User: The target is UPF0179 protein AMQ22_01036 from Euryarchaeota.

Target sequence: MILTLLPKNLAKPGFSFVAGEGDKECKECRFYKTCVENLKPGRIYTVSSVRNIEHPCKIHDSGVKIVEVNESKIEAAIPKKYAIEGATSIFSFSCNERCQYHDLCVPDGIKIGDKFHIIAINEKLECPLGNNILRITLKRKD

Starting nanobody, numbered sequentially: QVQLVESGGGLVQVGGSLRLSCVVSGSIFRYSNVGWYRQAPGKRREMVADISTDGSTNYAGSVKGRFTISRDNAKKTSYLQMNNVKPEDTGVYYCRLYNMFRYWGQGTQVTVSS

Predicted complex (target, then binder):
């Protein structure tokens, strides 16, 4: 369970967001540690529950709420030869082609060198370059 | 670092059309509502249009029916189509991502001439 703060209008169960480093004003905020430092910049988090605790915020006029978040599952494409369930793998696939699958091959929330495990192996993708790639659902690991 | 780069600004005649683009680096785009704002000299920055992650749109009354906001998550780009422009549309146009934090571009100048 990880705590952070989100603008009231975004603080809903199931809302996903990318963690950032905060604005200049946030570094002087008494909630900086809980709001910003609890999260790793560039990773994707999903709200699991919303607490009924509100605070004013210098950058969000309507204020913020405390939320519980988890790191989100990621949809990606990887070569079939790397699609091994039951083991921790290192994300190593990349592609420069701007095709319909680009965002799966260069997914948000995980980068080359990160550890992950496969939650689900899904359909084969028709790669324009002829690569033998599969759509997967993964979870990044520390 | 997240970068927002606006383009497509310039000189346009009254009644003309112009399309602005905002290209965003990184994954934050698909998880963010996108807004377009404008600021004329000596005035406060004002909202022009925004588009949510689910595609829902809102427009300032002064631009309804003339401007259209859109987004392309694959290209990490938001567009502002400006039709039937008026002199009061002159200003610097900024894109913004609204997420856990607010992220702003540097802006692109739009000048409407008669």
């Amino acid at each position: 369970m990880i705590l952070t703060l989100l603008p009231k209008n975004l603080a809903k169960p199931g809302f996903s967001f990318v963690a950032g480093e905060g604005d200049k004003e946030c570094k002087e905020c008494r909630f900086y540690k809980t709001c910003v430092e609890n999260l790793k910049p560039g990773r994707i988090y999903t709200v699991s529950s919303v607490r009924n605790i509100e605070h004013p915020c210098k950058i969000h006029d309507s204020g913020v709420k405390i939320v519980e978040v988890n790191e989100s599952k990621i949809e990606a494409a990887i070569p079939k030869k790397y699609a091994i369930e039951g083991a921790t793998s290192i994300f190593s696939f990349s592609c420069n082609e701007r095709c319909q699958y680009h965002d799966l091959c260069v997914p948000d929330g995980i980068k080359i060198g990160d550890k992950f495990h496969i939650i689900a192996i899904n359909e084969k993708l028709e790669c324009p370059l002829g690569n033998n790639i599969l759509r997967i659902t993964l979870k990044r690991k520390d | 670092q997240v970068q927002l780069v606006e383009s497509g600004g310039g000189l346009v005649q009254v009644g003309g059309s112009l399309r602005l683009s905002c290209v965003v680096s990184g994954s934050i785009f698909r998880y963010s509502n996108v807004g377009w704002y404008r600021q004329a000299p000596g005035k406060r920055r004002e909202m022009v249009a925004d588009i949510s992650t689910d595609g829902s749109t809102n427009y300032a009354g002064s631009v309804k029916g003339r401007f259209t906001i859109s987004r392309d998550n694959a290209k990490k780009t938001s567009y502002l189509q400006m039709n039937n422009v008026k002199p009061e549309d002159t200003g610097v146009y900024y894109c913004r991502l609204y997420n856990m934090f607010r992220y702003w571009g540097q802006g692109t100048q739009v000048t409407v001439s008669s």

Expert: All structures and binding changes here are computed, with no measurement to confirm them.

User: The first candidate is N99G. The binder's Asn99, in CDR3, only grazes target Pro7, Leu10, Phe17, Val18 and His60. Does the variant retain less affinity?

Expert: No, it is predicted to hold more, and becomes the reference, the design that later edits build on. Gly99 still brushes Pro7, Leu10 and His60. Removing a poorly engaged polar side chain may help the loop settle.

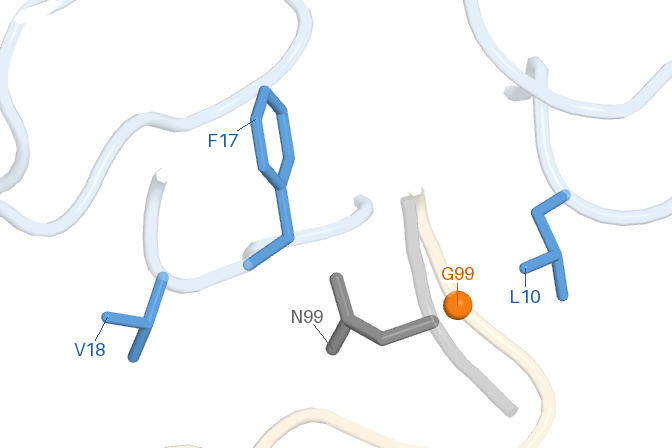
N99G beside target Leu10, Phe17 and Val18, with the old side chain gray, the new orange and the target blue. Throughout, dashed lines are the polar contacts of just the one model drawn; the text goes by what most predictions agree on, which may be fewer bonds.

User: The binder's Phe101, also in CDR3, rests against target Gly20, Gly22, Cys26, Val36 and Ile59. Quick check on F101T: gain, loss or wash?

Expert: A large predicted loss, with no reliable binding pose. Small, polar threonine probably cannot cover the surface that the ring does.

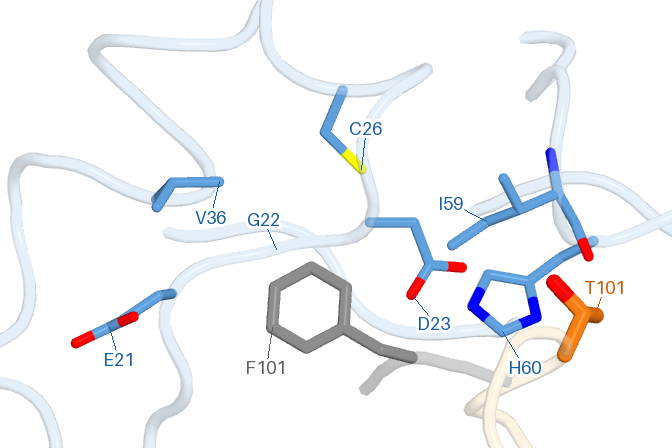
F101T overlaid on the reference pose, near target Gly22, Cys26, Val36 and Ile59.

User: What does F101P, replacing the same ring, do to affinity?

Expert: It lowers predicted affinity sharply, leaving the placement uncertain. Proline is nonpolar, but it likely lacks the reach and may distort the loop here.

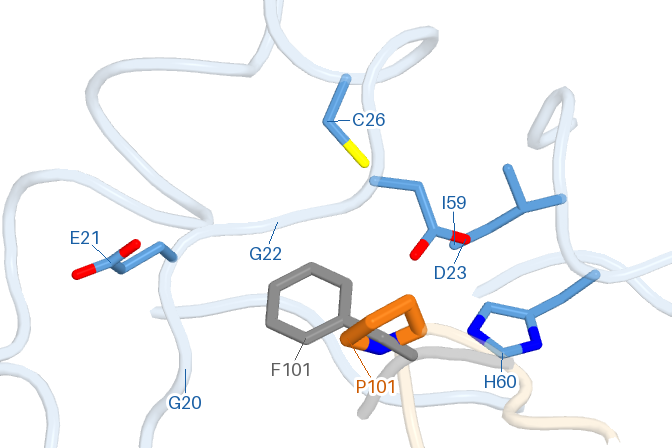
F101P overlaid on the reference pose, near target Gly20, Gly22, Cys26 and Ile59.

User: The neighboring binder residue, Arg102, forms a salt bridge with target Glu25, lies against Ile59 and hydrogen-bonds to its backbone. Would F101Y/R102Q hurt binding?

Expert: Yes, it's predicted to hurt badly, and no dependable pose emerges. The pair adds a hydroxyl and removes a charge, so this candidate cannot show which matters.

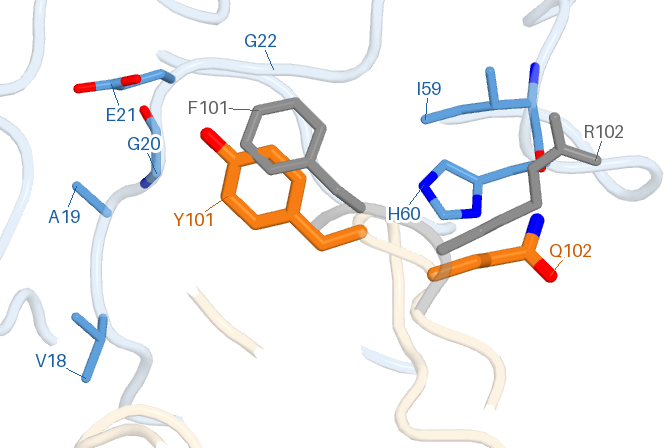
F101Y/R102Q overlaid on the reference pose, near target Gly20, Gly22, Ile59 and His60.

User: In CDR1, the binder's Ile28 sits against target Val18. Does I28F retain less affinity than the reference?

Expert: No, predicted affinity is about the same, so the reference stands. Phe28 also meets Val18, suggesting extra bulk adds little. Meanwhile, binder Tyr31 loses target Ser16, and binder Arg30 approaches the target's similarly charged Arg135.

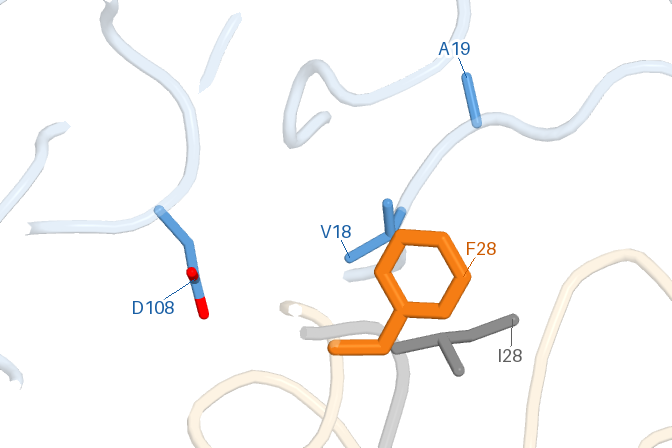
I28F beside target Val18, Ala19 and Asp108.

User: The binder's Tyr31, in CDR1, covers target strand residues Ser16, Phe17, Val18 and Ile44. Is Y31S a gain, loss or wash?

Expert: A heavy predicted loss, without a trustworthy pose. Serine keeps a hydroxyl but drops the ring, which probably supplies the packing across this largely nonpolar patch.

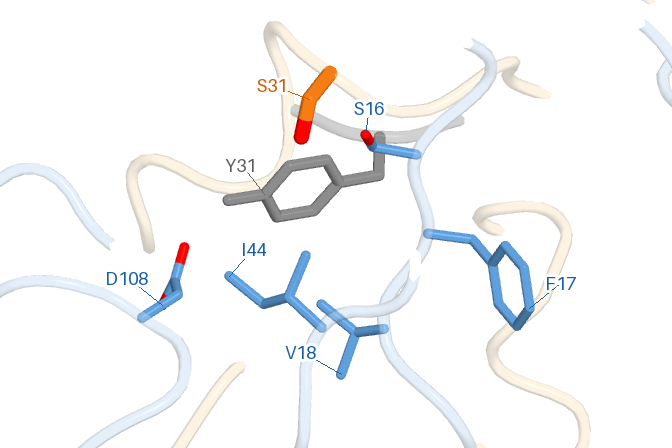
Y31S with target Ser16, Phe17, Val18 and Ile44.

User: What does Y31V do at that same patch?

Expert: It greatly lowers expected affinity, and the binder has no clear placement. Nonpolar character alone seems insufficient, as valine lacks tyrosine's length and flat face.

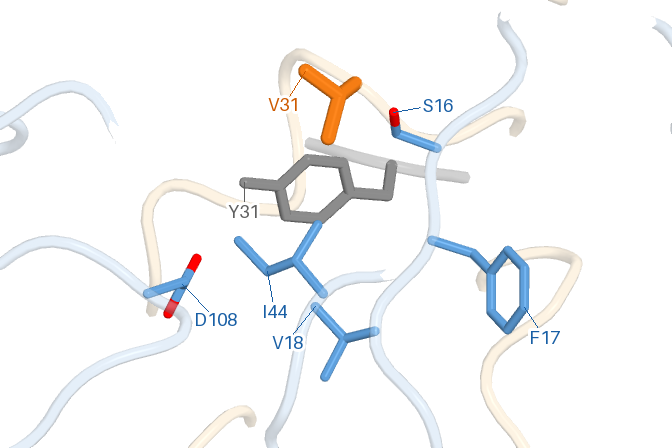
Y31V with target Ser16, Phe17, Val18 and Ile44.

User: The binder's Tyr98, in CDR3, lightly touches target Leu10. Would Y98S/F101L, which also replaces the ring by target Gly20 and Gly22, hurt?

Expert: Yes, severely, according to the prediction, which yields no secure pose. Two aromatic rings disappear together, and either removal could be responsible.

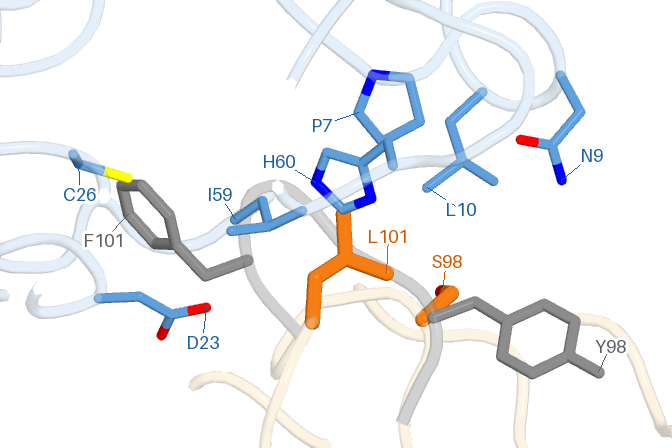
Y98S/F101L overlaid on the reference pose, near target Pro7, Leu10, Cys26 and Ile59.

User: F101M puts a flexible chain where the ring meets target Gly20, Gly22, Cys26, Val36 and Ile59. Does it retain less affinity?

Expert: Yes, it is predicted to retain less, though the drop is milder than with threonine or proline. The pose is doubtful, but methionine's nonpolar length may partly substitute for the ring.

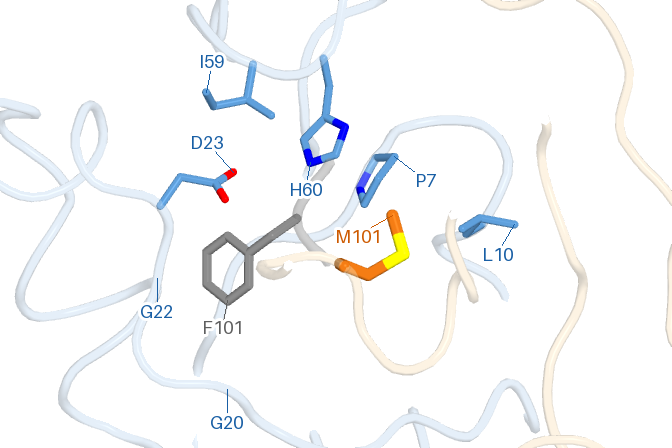
F101M with target Gly20, Gly22, Ile59 and His60.

User: Y31H/F101M combines that edit with a change to the tyrosine over target Phe17 and Val18. Gain, loss or wash?

Expert: A large computed loss, with the pose unresolved. It fares worse than F101M alone, suggesting that histidine's smaller, more polar ring replaces Tyr31 poorly.

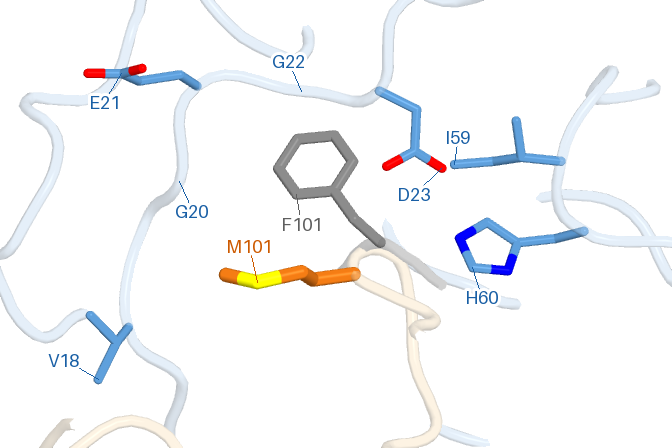
The F101M edit of this pair, overlaid on the reference pose near target Gly20, Gly22 and Ile59.

User: What does F101Y alone do, adding just a hydroxyl to the ring beside the target's glycines?

Expert: It lowers predicted affinity steeply and gives no convincing pose. The site may lack room or a partner for the hydroxyl. This edit could account for the F101Y/R102Q result by itself.

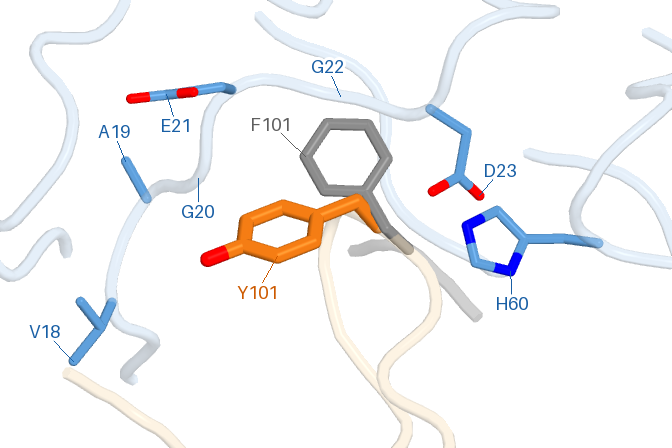
F101Y with target Ala19, Gly20, Glu21 and Gly22.

User: Would R102P hurt? It replaces the binder arginine that pairs with target Glu25 and bonds to Ile59's backbone.

Expert: No, it should help, actually, by the prediction, and it becomes the reference alongside N99G. Pro102 rests on target His60, both polar links vanish, and binder Phe101 loses target Val36. The contacts don't explain the gain; proline may stiffen CDR3 in a useful shape.

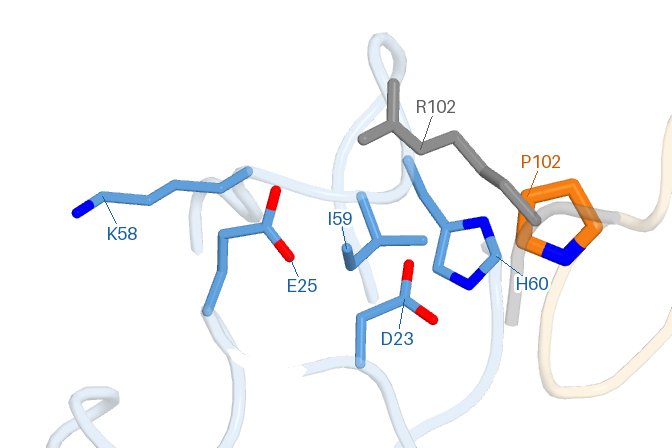
R102P with target Glu25, Ile59 and His60.

User: The binder's Phe101 now lies against target Gly20, Gly22 and Cys26. Does F101D retain less affinity?

Expert: Yes, far less is predicted, and no credible pose appears. Aspartate removes the ring and brings negative charge near target Glu21 and Asp23, both plausibly unfavorable.

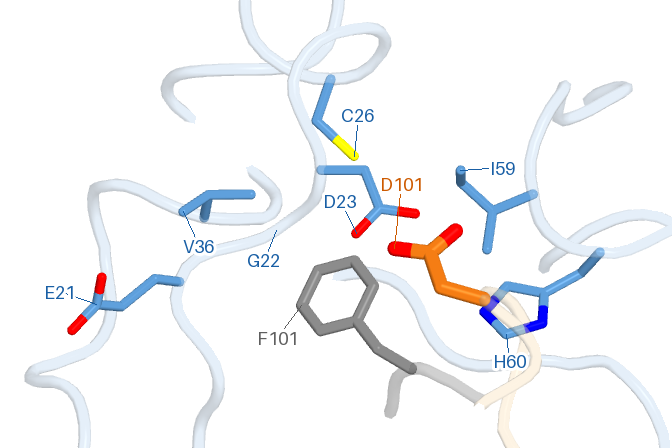
F101D overlaid on the reference pose, near target Glu21, Gly22, Asp23 and Cys26.

User: In this reference, binder Tyr31 contacts target Ser16 and Ile44, while Phe101 holds the glycine patch. Y31S/F101I: gain, loss or wash?

Expert: A major predicted loss, with no settled pose. Y31S was already very costly alone, so isoleucine's share is unknown.

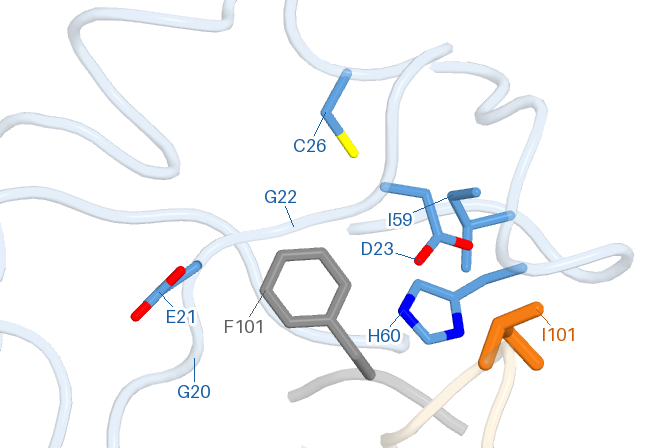
The F101I edit of this pair, overlaid on the reference pose near target Gly20, Gly22 and Cys26.

User: The binder's Pro102 leans on target His60. What does P102N do to affinity?

Expert: It lowers it in the prediction, so proline stays. Asn102 restores the hydrogen bond to target Ile59's backbone, and binder Tyr31 regains target Phe17. Both arginine and asparagine make that bond yet trail proline, so rigidity or packing on His60 may matter more.

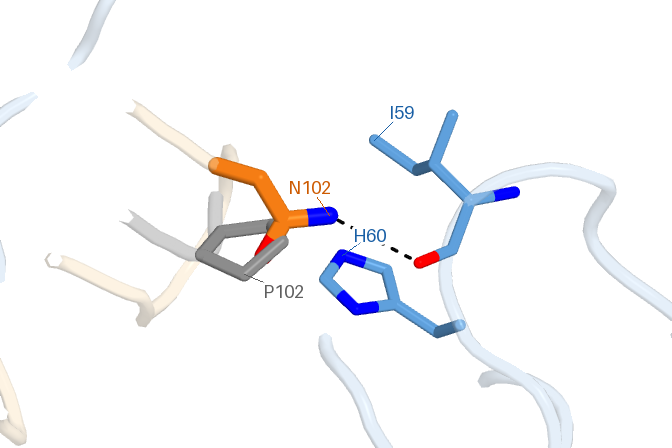
P102N with target Ile59 and His60.

User: In CDR1, binder Ile28 contacts target Val18, and binder Asn33 just reaches target Leu10. Would I28G/N33Y hurt?

Expert: No, it's predicted to help greatly, and becomes the reference. Gly28's backbone hydrogen-bonds to target Asp108, which binder Ser27 releases, and Tyr33 packs against Leu10. Binder Tyr31 picks up target Phe17, Phe101 meets target Glu21, and framework Ala74 reaches target Gln100. Glycine may let the loop shift while tyrosine covers a nonpolar spot, but neither edit is tested alone.

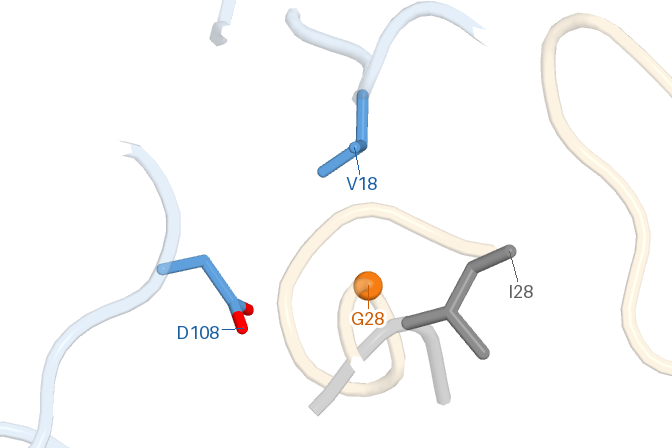
The I28G edit of this pair, with target Val18 and Asp108.

User: Which design is best overall?

Expert: The one carrying I28G/N33Y/N99G/R102P. It is predicted to bind far better than the start, with moderate confidence in its interface.

Its sequence: QVQLVESGGGLVQVGGSLRLSCVVSGSGFRYSYVGWYRQAPGKRREMVADISTDGSTNYAGSVKGRFTISRDNAKKTSYLQMNNVKPEDTGVYYCRLYGMFPYWGQGTQVTVSS

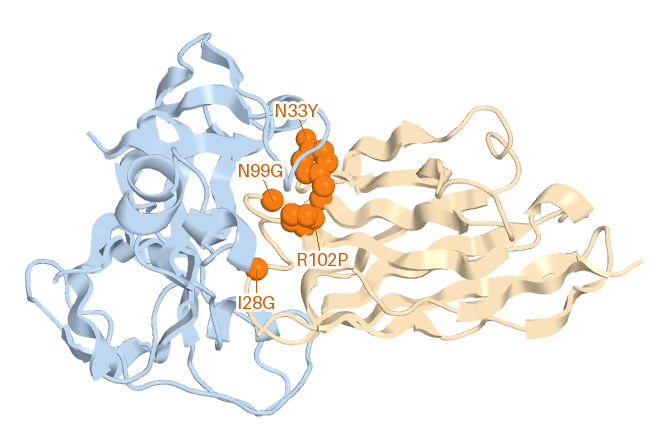
The final complex, with the target pale blue, the binder pale orange and side chains that differ from the start as orange spheres.

User: What does this target want from a binder?

Expert: The predictions favor two aromatic anchors on the binder: Tyr31 across target Ser16, Phe17, Val18 and Ile44, and Phe101 against the target's Gly20–Gly22 loop and Cys26. Glycines have no side chain, so they likely let a flat ring lie close to the backbone.

Binder Met100 nestles among target Leu6, Phe17, Ala19, Cys35 and Leu39, with a backbone hydrogen bond to His60. Binder Arg30 forms a salt bridge with target Asp103. Neither is varied, so their importance is inferred from contacts alone.

Around this core, the predictions favor glycine at binder position 99, proline at 102 against target Ile59 and His60, and the combination of Gly28 by target Asp108 with Tyr33, which joins Tyr98 on target Leu10. They disfavor shrinking Tyr31, trading Pro102 for the polar contacts of arginine or asparagine, and every replacement tried for Phe101, even tyrosine.